Designing a minibinder against a Fido domain protein

The target is a Fido domain-containing protein from Oscillatoriales.

Target sequence: MAIFTTFLLTFNTFVDRLIALHHQHKQRNILPEIEAAWLHHRFTQIHPFQDGNGRLARCLASLIFIQAGWFPLAVTRDDRAVYIHASEQADRGDLSWLVKLFAKKALPTLLLYRL

Starting binder: MKKLYNIKSIEDMEKVFAGLEIDSPEHKQAFDEAAEFMAEIEGLSEDQQIVLIIAMKKLNGEPLTEEEKRVKNGLV

Predicted structure:
Amino acid sequence: MAIFTTFLLTFNTFVDRLIALHHQHKQRNILPEIEAAWLHHRFTQIHPFQDGNGRLARCLASLIFIQAGWFPLAVTRDDRAVYIHASEQADRGDLSWLVKLFAKKALPTLLLYRL
Amino acid sequence: MKKLYNIKSIEDMEKVFAGLEIDSPEHKQAFDEAAEFMAEIEGLSEDQQIVLIIAMKKLNGEPLTEEEKRVKNGLV
């Protein structure tokens, strides 16, 4: 089954826009947790696969953390309720809950580097 | 494919990246290996793994393989 032909067209546009926005975000000092949350949400809105969109979205968001020189982003089972709530709020146009969760996940990196 | 960093856990990734400078060749190699590891532990499909690798390579400024170019450009 050619299950991602439509996704690949949409994804190609998404990847090109991701790279362009990433450069703009660096120029404007947009925080990595904000960019990662935006990327996660935008990808889940596109919803290109039958299954695994959330898992891939988390991996894509984690790339933003790594690119910033941070520890990879990890959303654990303990985060599940907060993560679901944040995703629902993002769907309603309020990304702040997802940004807050991702900022919290950045804390171990920032504490490690601040002796 | 794990070449230099032997990443087997989230903790391994954290240790590896804590010691590397961003934009260094070492960081780029670790980034490649981390993307492969994340795809494995999340249980991404082969197609989803290719998507993740394309995104990583674009962030790192790395060239895509011919297969990756075909996937990125789609079958419209």

All structures and changes in binding described here are predictions, not measurements.

The binder's E14 rests against target F71, and its loop residue L44 against target R55 and L56. What happens with E14→A and L44→K together?

Result: Predicted binding is greatly reduced, and the starting design remains the incumbent. The variant cannot be placed reliably on the target. A lysine beside R55 could bring charge repulsion, but neither mutation is tested alone.

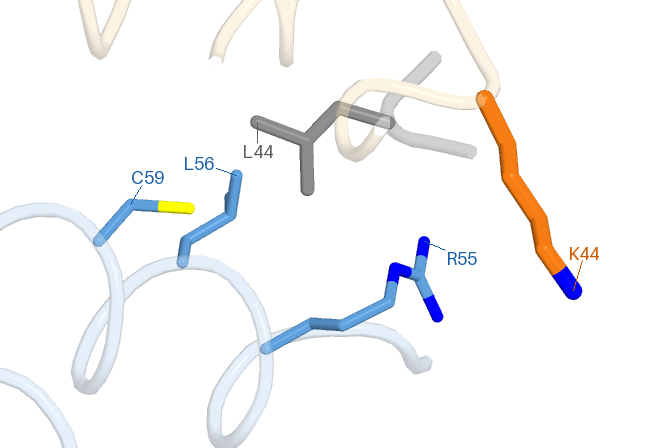
L44→K, with the old side chain in gray, the new one in orange and target R55, L56 and C59 in blue. Only one of the repeated predictions is pictured each time, with dashes for its possible hydrogen bonds; the text counts only contacts that most of the models share.

In binder helix 3, V51 sits among target F7, F11, F49 and L56, while K58 lies along target V15 and I19. How do V51→F and K58→L fare?

Result: The variant ranks far lower and is dropped. The new ring reaches target F14, V15, F43 and L60 but leaves F49, and binder L58 keeps only I19. Binder M56 and L59 lose target L63, suggesting that the added bulk disturbs how the helix sits.

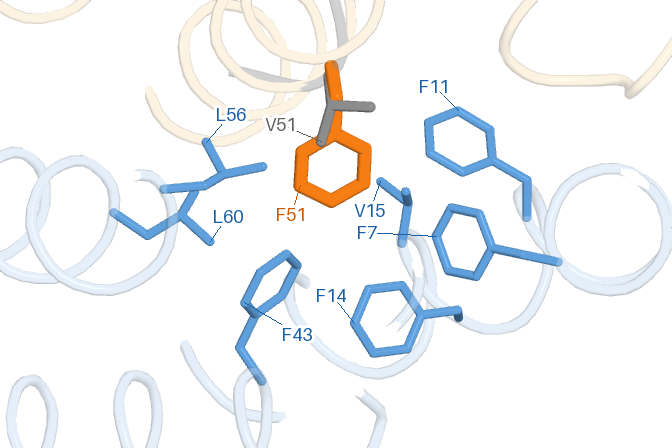
V51→F among target F7, F11, F14, V15, F43, L56 and L60.

Binder loop residue A18 touches target F71 and makes a backbone hydrogen bond to Y113. Binder L59, in helix 3, meets target I19, H22, L63 and I64. What follows from A18→G with L59→I?

Result: This pair is predicted to weaken binding sharply and is discarded. The binder shifts, its G18 has no lasting contact, and its I59 meets target L18 and Q67 instead. Either a more flexible loop or isoleucine's branching near the backbone could be responsible.

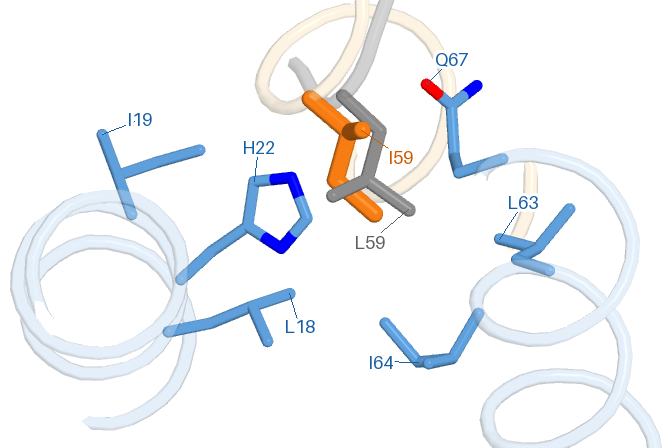
L59→I with target L18, I19, H22, L63, I64 and Q67.

N60, in binder helix 3, only grazes target Q67. What does N60→Y do on its own?

Result: The variant is expected to be a much weaker binder, so N60 stays. No dependable bound arrangement emerges, leaving no contacts to explain the loss.

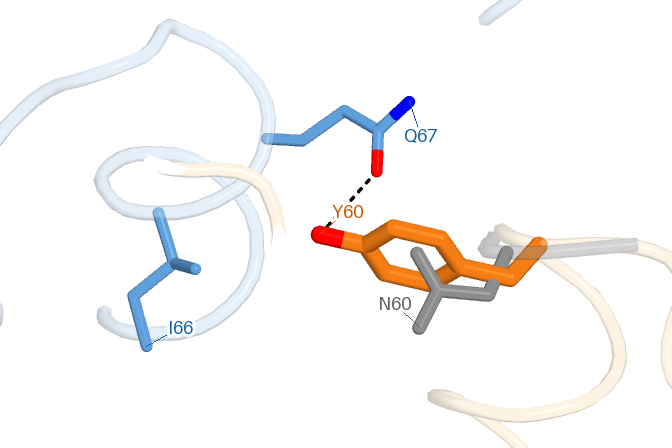
N60→Y near target I66 and Q67.

Binder V51 is surrounded by target F7, F11, F49 and L56. How does this site respond to V51→T?

Result: Predicted binding falls steeply, and valine is retained. Threonine keeps only F11 and L56, while binder H27 loses target I66. Since the two side chains are similar in shape, the likely cost is putting a hydroxyl group in oily surroundings.

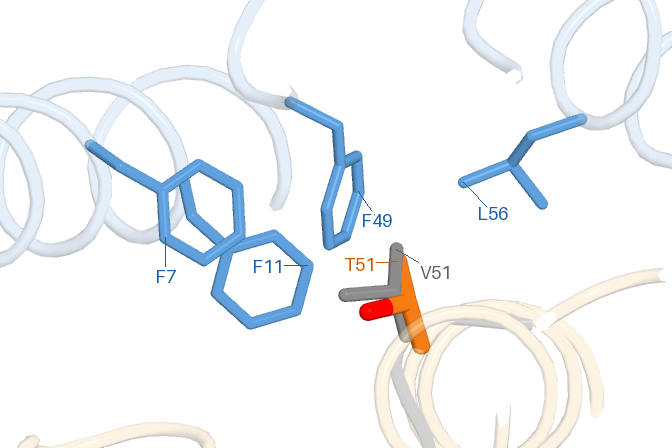
V51→T with target F7, F11, F49 and L56.

Binder A18 contacts target F71 and Y113, and binder K58 contacts target V15 and I19. What if A18→L is combined with K58→L?

Result: Predicted binding is improved, and this variant becomes the incumbent, carrying both leucines forward. Binder L18 has no persistent contact here and L58 touches only target I19, so the contacts do not explain the gain. The presence of K58→L does suggest that V51→F caused the earlier pair's loss.

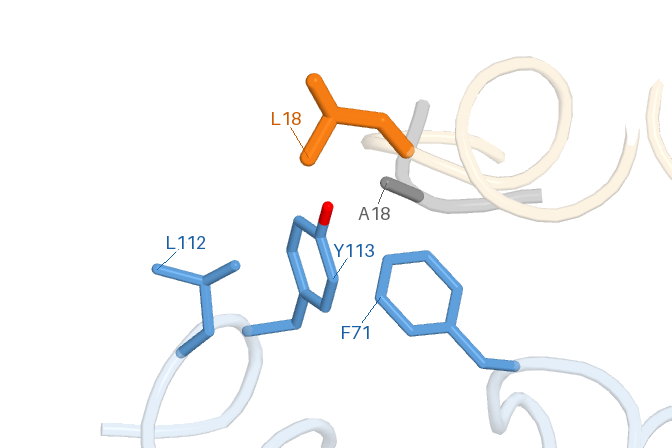
A18→L near target F71, L112 and Y113.

E14, in binder helix 1, leans on target F71, while D47, in helix 3, just brushes target F49. What comes of reversing both charges with E14→R and D47→K?

Result: The variant ranks lower than the incumbent and is set aside. Arginine still meets F71, and lysine now lies against F49. The contacts offer no clear cause, though the move toward positive charge may matter.

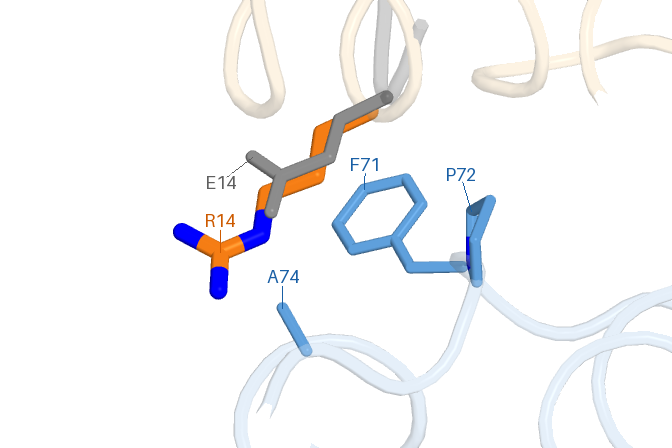
E14→R beside target F71, P72 and A74.

With binder E14 against target F71 and binder N60 at the fringe of target Q67, how does E14→R do alongside N60→Y?

Result: Predicted binding is much reduced, and neither mutation is kept. Arginine retains F71 and tyrosine settles against Q67, but binder F31 loses its own contact with Q67. Given its result alone, the tyrosine is the likelier cause, perhaps through crowding.

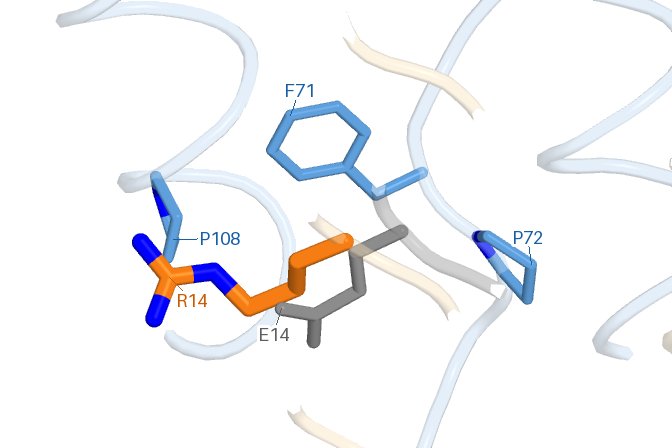
E14→R with target F71, P72 and P108.

In the incumbent, loop residue I22 touches target Q67, and A34 in helix 2 skims target I66. What is the effect of I22→L with A34→N?

Result: A far weaker binder is expected, so the incumbent stands. Neither new residue holds a contact, and the binder moves, its E14 leaving target F71 and its F17 leaving target I66 and P72. Asparagine may be a poor fit in a helix facing I66, though the loop mutation could also contribute.

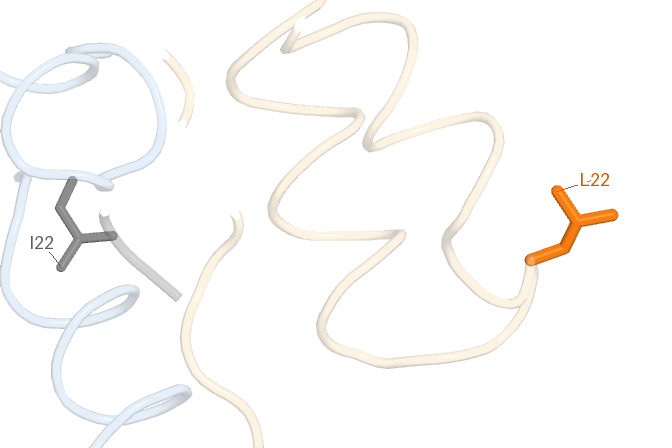
I22→L, with the old binder overlaid on the new pose and no target residue near enough to draw.

F31, in binder helix 2, covers target L63, I66 and Q67, and the binder's last residue, V76, touches target L9. Where do F31→Y and V76→I leave the design?

Result: It ranks far lower, and both are discarded. Tyrosine keeps the same neighbours, while isoleucine finds no stable partner. A partly buried hydroxyl or the lost terminal contact might account for the drop.

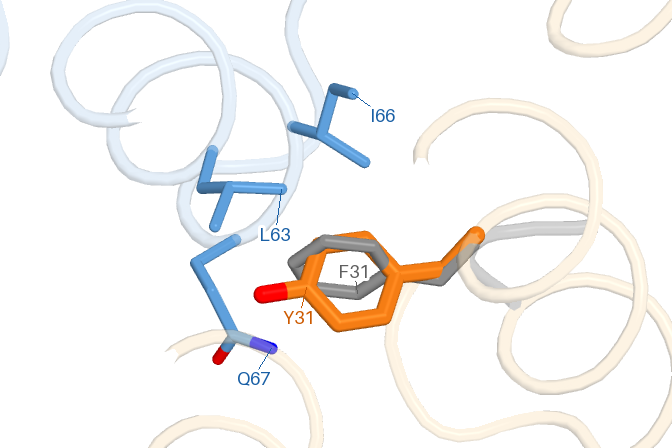
F31→Y against target L63, I66 and Q67.

Binder E14 touches target F71, whereas binder L18 has no regular partner. What happens when E14→R accompanies the reversion L18→A?

Result: Predicted binding is essentially unchanged, and the incumbent stays. Both new residues touch F71. Unless their effects cancel, each is tolerated, which hints that K58→L drove the earlier gain and D47→K the loss on reversing charges.

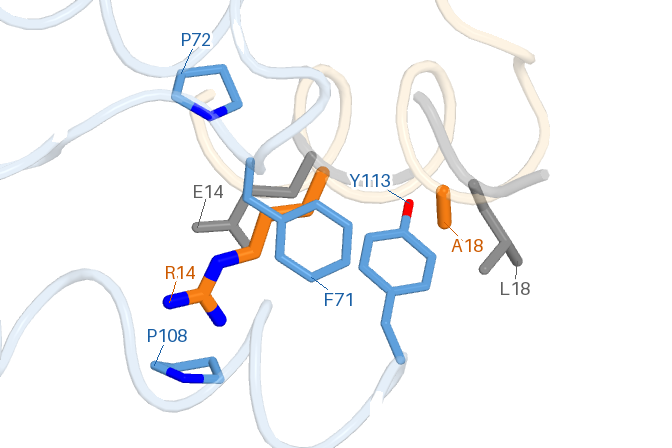
L18→A and E14→R with target F71, P72, P108 and Y113.

L52, in binder helix 3, nestles among target L56, C59, L60 and L63. How does L52→M fare together with E14→R, at the position facing target F71?

Result: The pair is predicted to weaken binding greatly and is dropped. Arginine keeps F71, but methionine loses L60 while holding the other neighbours. As E14→R appears tolerable, this hollow probably prefers leucine's branched shape to a flexible chain.

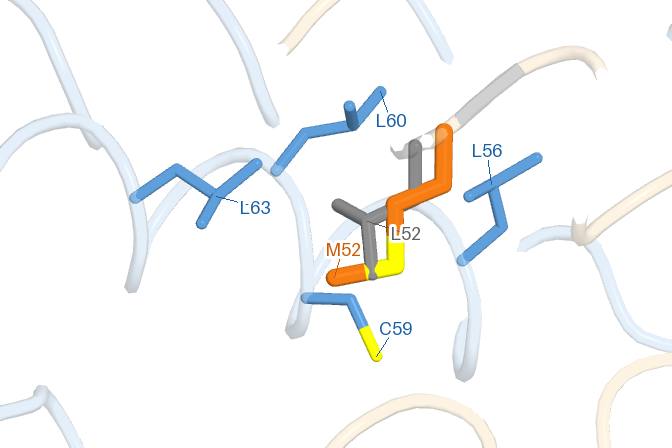
L52→M among target L56, C59, L60 and L63.

H27, in binder helix 2, lies against target I66 and hydrogen bonds to its backbone. What does H27→Y change?

Result: Predicted binding is heavily reduced, so histidine remains. Tyrosine preserves the hydrogen bond but loses the close fit against I66, perhaps because it is longer. A contact gained between binder V51 and target F49 evidently does not compensate.

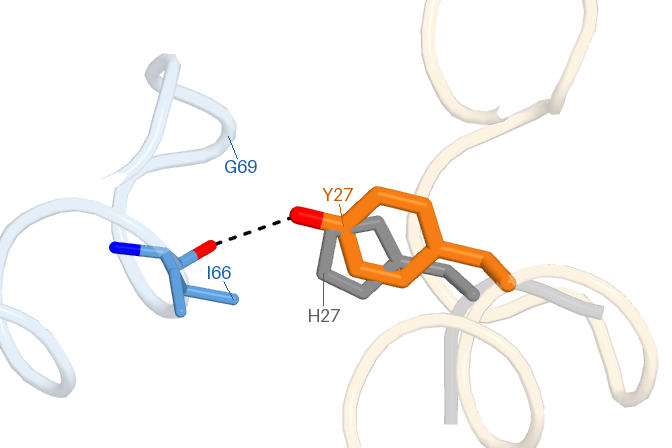
H27→Y near target I66 and G69.

Binder L58 touches target I19, and binder V76 touches target L9. What about L58→H with V76→L?

Result: The variant ranks about level with the incumbent and is not adopted. Histidine keeps I19, and the terminal leucine moves to target L8. Binder K72 gains target V15 as binder L59 loses I19, so small gains and losses may balance.

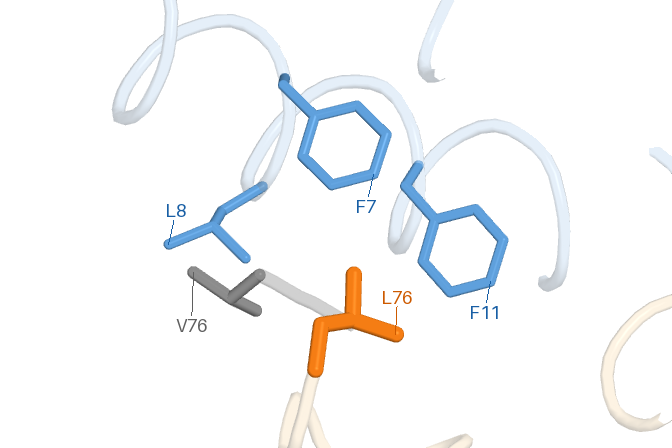
V76→L near target F7, L8 and F11, with the old binder overlaid on the new pose.

F17, in binder helix 1, spans target I66 and P72. What if F17→M comes with V76→L, at the terminus that touches target L9?

Result: This is expected to be a much weaker binder, and the incumbent holds. Methionine keeps only I66, the terminal leucine meets target F4, and binder H27, M56 and L59 lose contacts. Since V76→L was part of a neutral pair, suspicion falls on removing the aromatic ring.

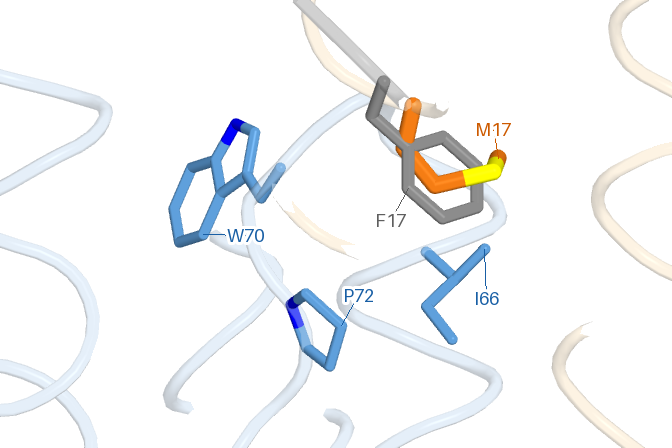
F17→M with target I66, W70 and P72.

Binder F17 bridges target I66 and P72, and binder L58 meets target I19. How do F17→L and the reversion L58→K compare with the incumbent?

Result: Predicted binding is reduced, and neither is carried forward. Leucine keeps I66 and P72, and lysine touches target V15 as well as I19, so the contacts give no obvious reason. The smaller side chain at 17 or the restored charge at 58 could be the cost.

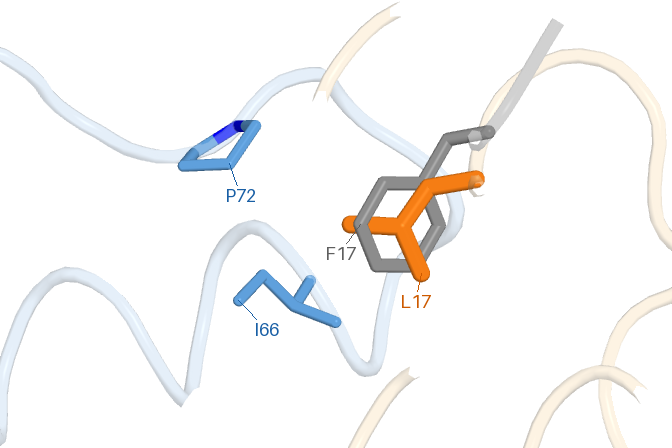
F17→L beside target I66 and P72.

A35, in binder helix 2, makes only glancing contact with target L63. What does A35→V do alone?

Result: It is predicted to strengthen binding, and the variant becomes the incumbent. Valine itself still hardly reaches L63, but binder L44 gains target C59 and binder N60 forms a hydrogen bond to target Q67. The larger side chain may act indirectly, adjusting how the binder's helices sit.

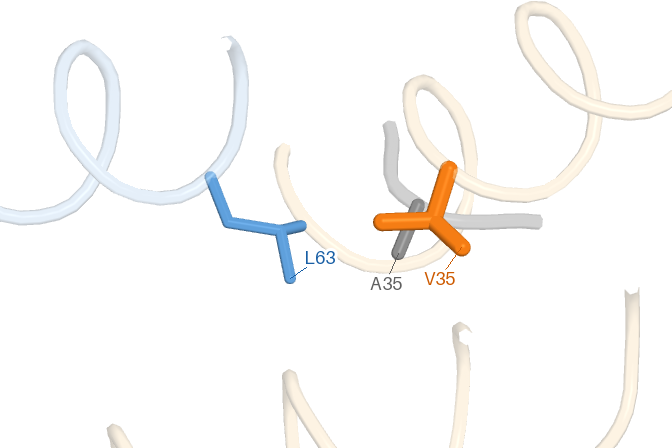
A35→V near target L63.

The best design overall carries A18→L, A35→V and K58→L. It ranks far higher than the start, and its interface is predicted with confidence.

Final binder: MKKLYNIKSIEDMEKVFLGLEIDSPEHKQAFDEAVEFMAEIEGLSEDQQIVLIIAMKLLNGEPLTEEEKRVKNGLV

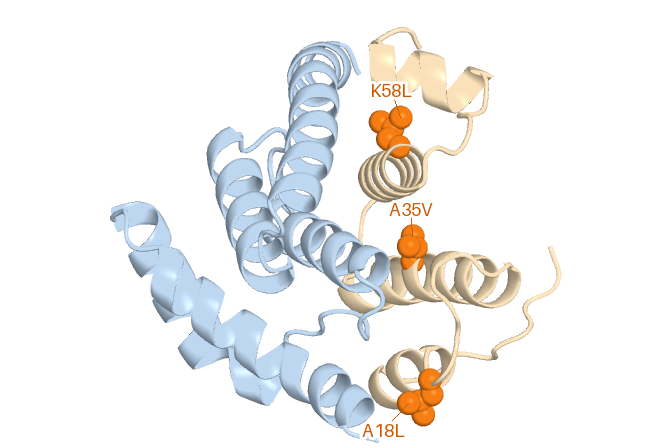
The final complex, with the target in pale blue, the binder in pale orange and the side chains that differ from the start as orange spheres.

The predictions favor a closely fitted hydrophobic face centred on binder helix 3. They prefer a small nonpolar valine at 51 against target F11, F49 and L56, and probably leucine at 52 against target L56, C59, L60 and L63. Binder L59, facing target I19, H22, L63 and I64, also seems worth keeping, as do binder L44 and the rings of F17 and F31 around target I66, although that evidence comes from paired mutations. Valine is preferred to alanine at binder position 35, leucine or histidine appears acceptable at 58, and positions 14 and 18 seem to allow some variation.

Polar contacts complete the modelled interface: binder E42 and K72 form salt bridges with target R58 and D16, and binder Q48 hydrogen bonds to the backbone of target D51, though none of these is tested by mutation. The predictions argue against threonine at binder position 51 and tyrosine at 27 or 60. Less directly, they disfavor a bulky ring at 51, methionine at 17 or 52, and lysine at 44 or 47.